Student: An arginine on one strand of the target stands out, a positive charge beside an isoleucine and a valine. What protein is this?

Tutor: It is a DUF6504 domain-containing protein from Nocardiopsaceae, possibly just one domain of it, and the binder is a nanobody. Every structure and outcome here is computed, and none is measured.

Student: The target sequence is MAGRDYGVPVQVWDHYGRPTRFAWQGRIHVVQQILDHWVTVREDYSGNGKRPERVFWRVRAGVGAGLGLYELRYDSTTEDWLLARTG

The starting nanobody, numbered sequentially along its chain, is QVQLQESGGGLVQPGGSLRLSCAASGTTVSKHDMGWYRQAPGKERELVASIFPEGSTNYAESVEGRFTISRDNVKNTLYLQMNSLKPEDTAMYYCRDIDEDSWGQGTQVTVSS

A model of the two together, with the target as the first chain:
Amino acid sequence: MAGRDYGVPVQVWDHYGRPTRFAWQGRIHVVQQILDHWVTVREDYSGNGKRPERVFWRVRAGVGAGLGLYELRYDSTTEDWLLARTG
Amino acid sequence: QVQLQESGGGLVQPGGSLRLSCAASGTTVSKHDMGWYRQAPGKERELVASIFPEGSTNYAESVEGRFTISRDNVKNTLYLQMNSLKPEDTAMYYCRDIDEDSWGQGTQVTVSS
Repeated sequence: MAGRDYGVPVQVWDHYGRPTRFAWQGRIHVVQQILDHWVTVREDYSGNGKRPERVFWRVRAGVGAGLGLYELRYDSTTEDWLLARTG
Repeated sequence: QVQLQESGGGLVQPGGSLRLSCAASGTTVSKHDMGWYRQAPGKERELVASIFPEGSTNYAESVEGRFTISRDNVKNTLYLQMNSLKPEDTAMYYCRDIDEDSWGQGTQVTVSS
């Protein structure tokens, strides 16, 4: 993963910003547990004073044998979600 | 304040059936991701079945084909129909409003000959 910070775009359902499920590889992964979350801020290159935020969520999601660990990223500027990491 | 109250647990023989109910207040079961979880002694709590506002469902492989999650929007109640019960299904069963991260107190299901 070295040098690759962008994951796969994913559809995420959230409740007031907290992810509750996401669709990936044709399956719905229900978030069973939020393990951690954090925010990073980057200055806008255009210098407009706004600071875009990226919110990361470390989750345990899926069901049964498909239960796994995932990292989801929300970017406030683009308003989209990425699956940033599996495992 | 979301409140969830499970009922319908009990002692049943292998191969038998039970229907669990979860009466909800302070939330609307048809508008939230809802789920049934279970926890056997010494094990972590695990998601068994979920139902989403659009009506689609998701099941753990260990119960697929035997358990059915459903809801009654008029009664604001979530159900879990459990058929072909096995001793491995013995656990405390919990209702959860996934959107609100709210849990019921649980109802015990014991499958024993």

What happens with glutamine in place of Asp33 and tyrosine in place of Glu100? In the binder's CDR1, Asp33 forms a salt bridge with that arginine, the target's Arg21, and hydrogen-bonds to target Thr20. Glu100, in CDR3, hydrogen-bonds to target His15.

Tutor: The pair is predicted to be very harmful, and no reliable binding arrangement emerges. Losing the salt bridge may matter, but the swaps can't be judged separately.

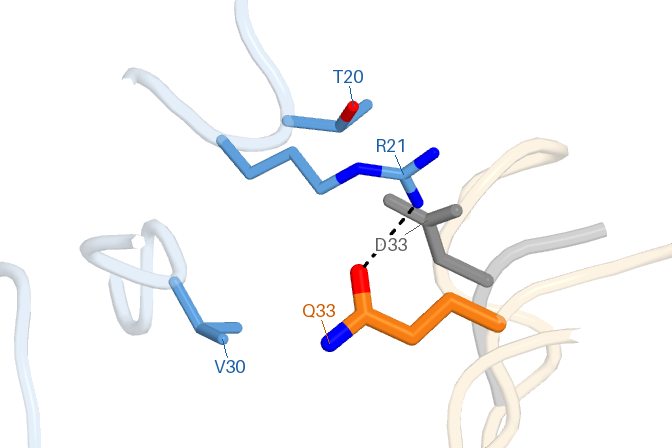
Glutamine in place of Asp33 near target Thr20 and Arg21, with the old side chain gray, the new one orange and target residues blue. Here and below, any dashes link polar atoms that lie close in one sampled model; only those that persist from model to model count as bonds in the text.

Student: What about isoleucine in place of Ser56 and glutamine in place of Asn58, both in CDR2? Ser56 has no lasting contact, while Asn58 hydrogen-bonds to the backbone of target Ile28.

Tutor: This is a better predicted binder and becomes the parent, the design that further swaps build on. Gln58 keeps the bond and also rests against Ile28, perhaps through its extra length, while Ile56 stays clear. Binder Tyr37 gains a hydrogen bond to target Gln32, and binder Glu44 pairs with target Arg60. Binder Ile98 trades a backbone bond to target Arg18 for contact with target Val30.

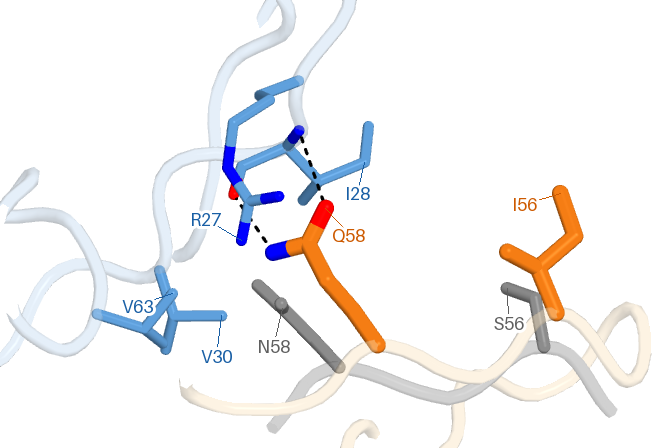
Glutamine in place of Asn58 and isoleucine in place of Ser56, with target Arg27, Ile28 and Val30.

Student: In CDR3, take arginine in place of Ile98, tyrosine in place of Glu100 and glutamate in place of Asp101. The old residues meet the target's Val30, His15 and, faintly, Arg18.

Tutor: Together they are expected to reduce affinity. Arg98 still touches Val30 and Glu101 gains a salt bridge to Arg18, but Tyr100 leans on His15 without hydrogen bonding, and Glu44's salt bridge disappears. Those losses may outweigh the gains.

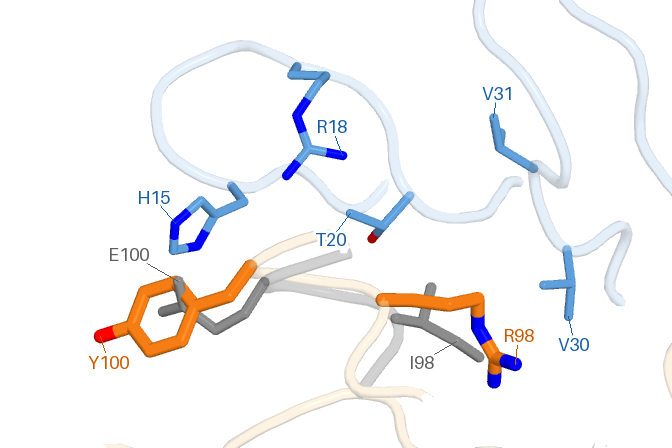
Arginine in place of Ile98 and tyrosine in place of Glu100, with target His15, Arg18 and Val30.

Student: And glycine in place of Asp33 with aspartate in place of Phe52? Asp33 holds Arg21, and Phe52, in CDR2, lies against the target's Arg21, Ile28 and Val30.

Tutor: That is predicted to destabilize the complex severely, leaving no trustworthy fit. Glycine cannot form the salt bridge, and aspartate probably suits the greasy patch poorly.

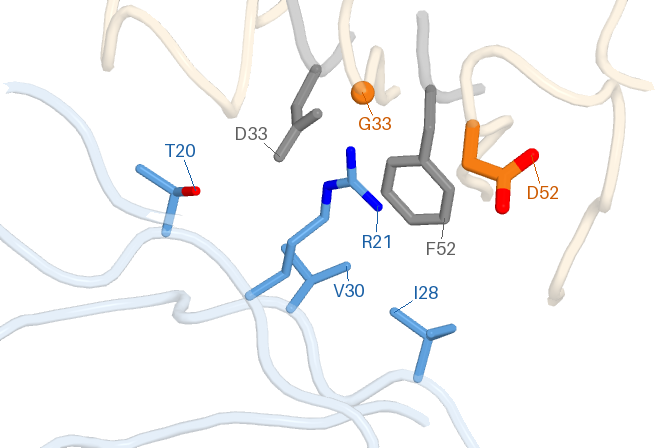
Aspartate in place of Phe52 and glycine in place of Asp33, with target Arg21, Ile28 and Val30.

Student: Suppose we have threonine in place of Ser50, which grazes target Val30, and tyrosine in place of Phe52 on that same patch.

Tutor: The result is a much poorer predicted binder. Thr50 still only grazes Val30, Tyr52 loses touch with it, and Tyr37's bond to target Gln32 goes. Two slightly larger neighbors may crowd each other.

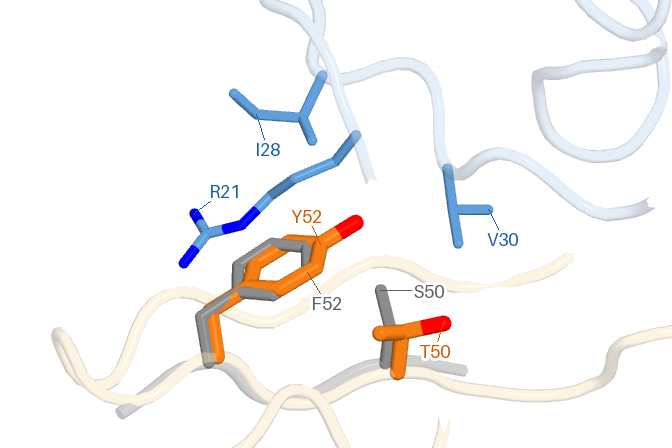
Tyrosine in place of Phe52 and threonine in place of Ser50, with target Arg21, Ile28 and Val30.

Student: How about glutamate in place of Ser50, proline in place of Gln58 and leucine in place of Ile98? Ser50 and Ile98 border target Val30, and Gln58 bonds to target Ile28.

Tutor: These are predicted to be highly damaging, and the binder's placement becomes uncertain. Proline cannot supply glutamine's hydrogen bond, and glutamate may bring a charge too near Val30.

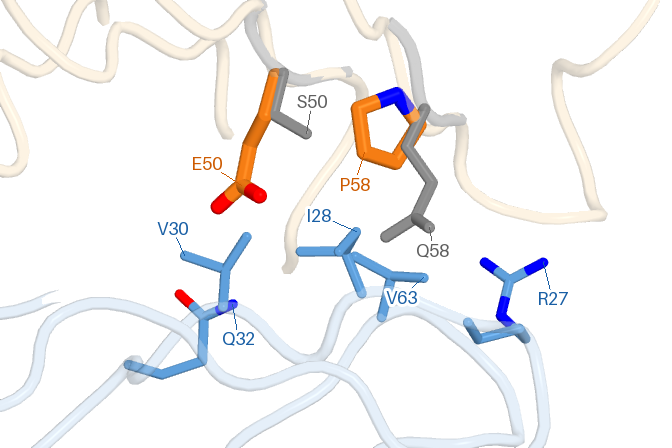
Proline in place of Gln58 and glutamate in place of Ser50, overlaid on the parent's pose near target Ile28 and Val30.

Student: What does tyrosine in place of Phe52 do alone, where the ring meets the target's Arg21, Ile28 and Val30?

Tutor: It is predicted to be harmful, though less so than with Thr50. The same residues stay in contact, so contacts don't explain it. The added hydroxyl may be awkward to accommodate in largely nonpolar surroundings.

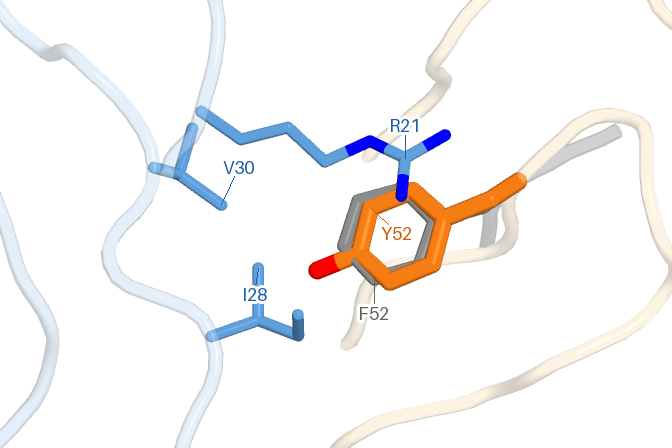
Tyrosine in place of Phe52, with target Arg21, Ile28 and Val30.

Student: Consider glutamine in place of Phe52, glutamate in place of Gln58 and glycine in place of Tyr59. The first two touch target Ile28, and Tyr59 brushes the target's Arg27 and Val63.

Tutor: Affinity is expected to fall sharply, with no dependable model of the complex. Two rings vanish, and glutamate lacks glutamine's hydrogen-bond donor. Any of these could contribute.

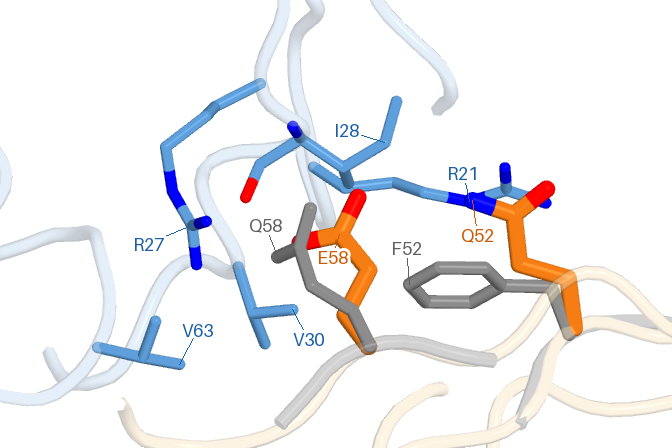
Glutamine in place of Phe52 and glutamate in place of Gln58, overlaid on the parent's pose near target Arg21, Ile28 and Val30.

Student: What of serine in place of Pro53, asparagine in place of Asp99 and glycine in place of Asp101? Pro53 skims target Arg21 and Asp101 skims target Arg18. Asp99 rests on target His15 and makes a backbone bond with Arg18.

Tutor: This variant is predicted to be advantageous and becomes the parent. Ser53 and Asn99 keep the old contacts, while Gly101 has none. Tyr59 gains a backbone bond to target Arg27, and Asp33 loses its bond to target Thr20. The contacts don't reveal which swap helps.

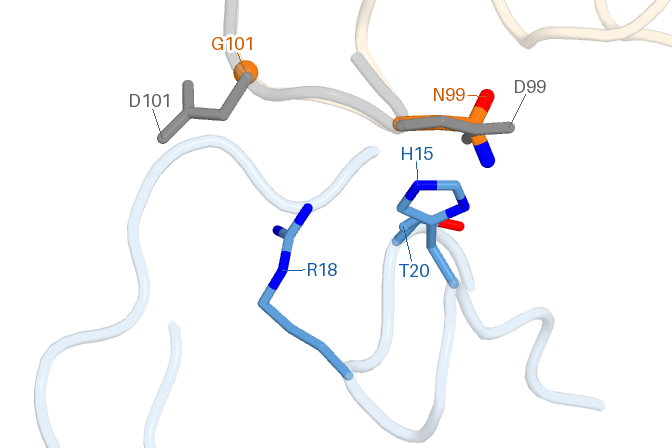
Asparagine in place of Asp99 and glycine in place of Asp101, with target His15 and Arg18.

Student: And arginine in place of Phe52 with lysine in place of Arg96? Phe52 covers its usual patch, and Arg96, in CDR3, lightly touches the target's Val31 and Gln32.

Tutor: They are predicted to be very damaging, and no convincing pose remains. Arg52 would probably set a positive charge against target Arg21 while giving up the ring's packing.

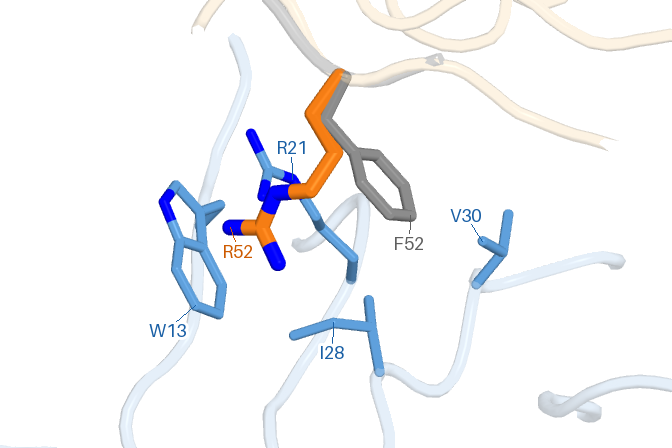
Arginine in place of Phe52, overlaid on the parent's pose near target Arg21, Ile28 and Val30.

Student: What about aspartate in place of Glu100, which hydrogen-bonds to target His15?

Tutor: That is predicted to be harmless, but without a gain the parent stays. The shorter acid hardly reaches His15, and Asn99's backbone bond to target Arg18 lapses, suggesting neither bond is essential.

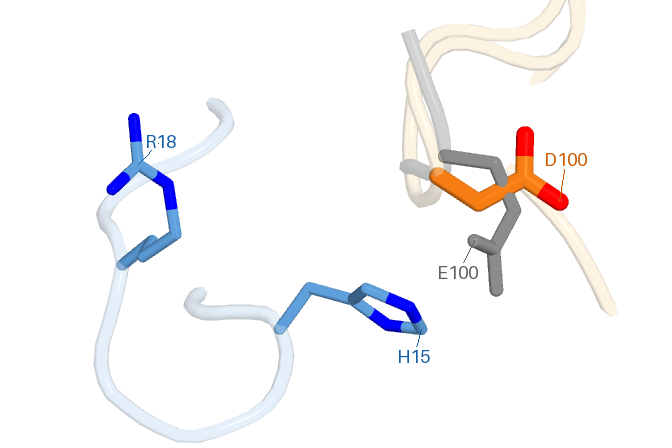
Aspartate in place of Glu100, with target His15 and Arg18.

Student: And arginine in place of Ser53, which just brushes target Arg21?

Tutor: It is predicted to be tolerated, with no real change, so it isn't kept. Arg53 sits near the like charge of Arg21, and Asn99's backbone bond again lapses. Perhaps this position leaves room to face solvent.

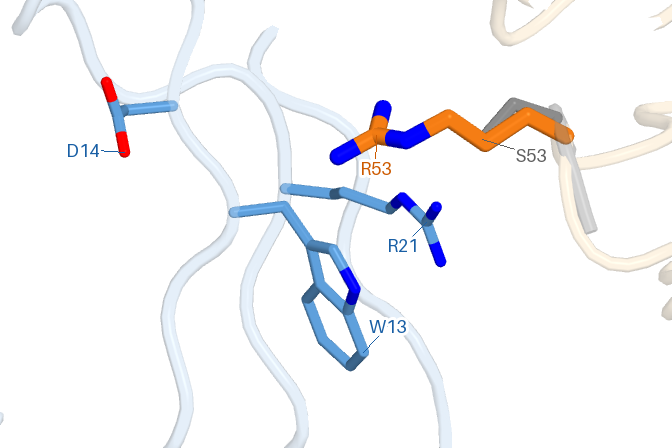
Arginine in place of Ser53, with target Trp13, Asp14 and Arg21.

Student: Take phenylalanine in place of Asp33, the partner of target Arg21, and threonine in place of Ser50, at the edge of target Val30.

Tutor: The complex is predicted to be greatly destabilized, with no credible docking. Phenylalanine removes the charge pairing and adds bulk, though Thr50 also appeared in an earlier poor variant and may share the blame.

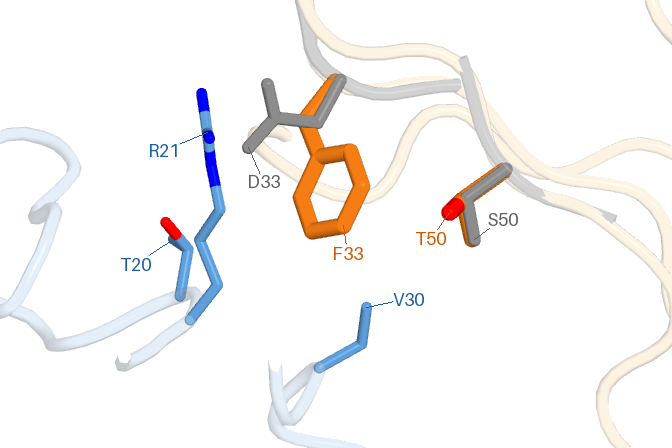
Phenylalanine in place of Asp33 and threonine in place of Ser50, overlaid on the parent's pose near target Arg21 and Val30.

Student: How does leucine in place of Ile98 fare alone, where isoleucine rests on target Val30?

Tutor: Predicted affinity is about the same, and the parent stands. Leucine also rests on Val30, so either hydrophobic shape seems to serve. That points to the other two swaps in the earlier variant carrying Leu98.

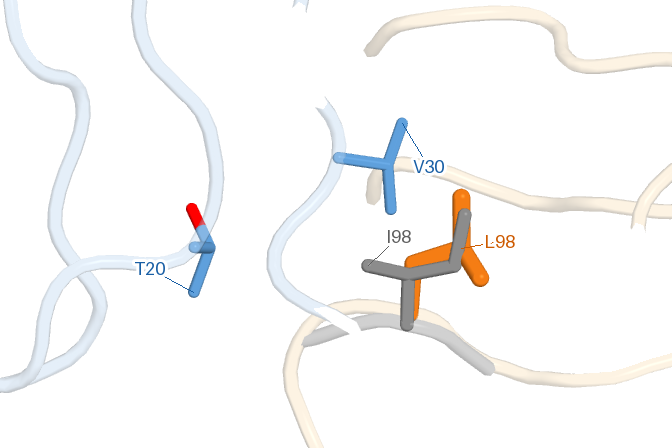
Leucine in place of Ile98, with target Thr20 and Val30.

Student: What about lysine in place of Tyr59, lysine in place of Arg96 and tyrosine in place of Asn99? In order, these bond to target Arg27 through the backbone, graze target Val31 and Gln32, and engage target His15 and Arg18.

Tutor: It is a poorer predicted binder. Lys59 and Tyr99 keep their backbone bonds, and Tyr99 adds contact with target Thr20, but Lys96 loses touch. Asp33's packing and the hydrogen bonds from Tyr37 and Glu100 also go, which may account for the decline.

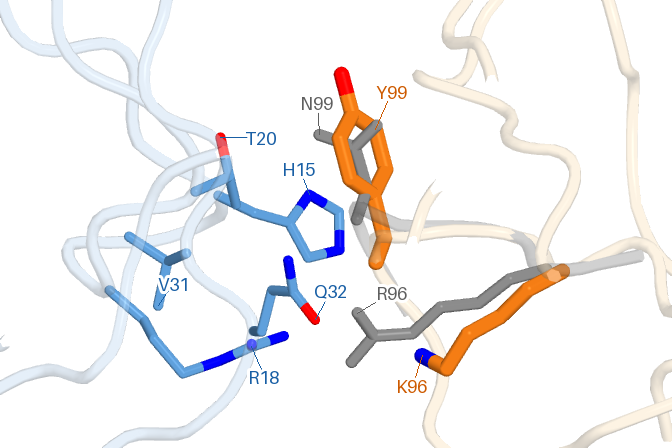
Tyrosine in place of Asn99 and lysine in place of Arg96, with target His15, Arg18, Thr20 and Val31.

Student: And aspartate in place of Gly101, which has no stable contact?

Tutor: Restoring the original residue is expected to enhance affinity, and it is kept. Asp101 only skims target Arg18, but may offset the repulsion between that residue and binder Arg96. Arg96 now bonds to target Val31's backbone, and binder Arg45 makes a backbone bond with target Gln32 as Tyr37's bond goes. So the earlier gain probably came from Ser53, Asn99 or both.

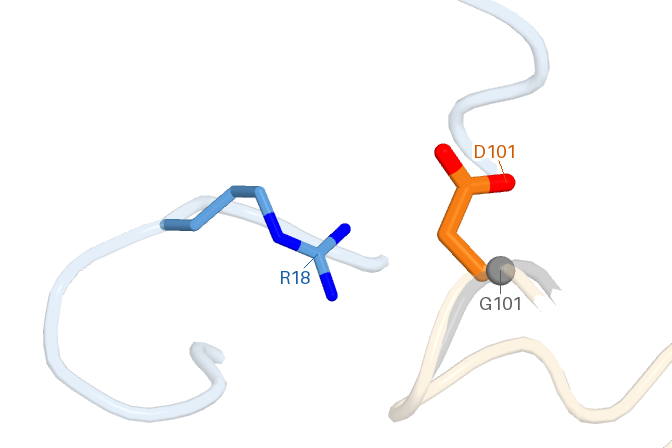
Aspartate in place of Gly101, with target Arg18.

Student: Which design comes out best?

Tutor: This one, a far better predicted binder than the start, with a confidently modelled interface. It carries Ser53, Ile56, Gln58 and Asn99: QVQLQESGGGLVQPGGSLRLSCAASGTTVSKHDMGWYRQAPGKERELVASIFSEGITQYAESVEGRFTISRDNVKNTLYLQMNSLKPEDTAMYYCRDINEDSWGQGTQVTVSS

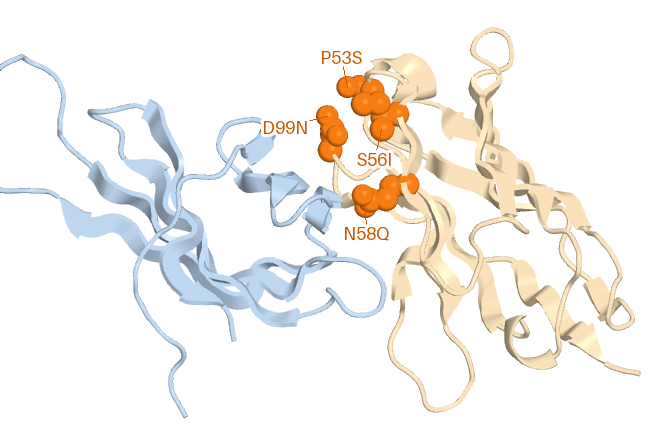
The final complex, target pale blue and binder pale orange, with side chains that differ from the start as orange spheres.

Student: So what does this target want?

Tutor: The predictions favor phenylalanine at binder position 52, covering the target's Arg21, Ile28 and Val30, with the acids Asp33 and Glu54 pairing with Arg21. They favor glutamine at 58 to reach target Ile28, isoleucine or leucine at 98 against Val30, and aspartate over glycine at 101, near target Arg18. The framework's Tyr37 and Leu47 add packing on the target's Gln32, Val30 and Val63. Position 53 accepts serine or arginine, and 100 either acid. The predictions argue against polar or charged replacements at 52, even tyrosine. They also disfavor removing Asp33 or enlarging Ser50, though those swaps appear only in combinations.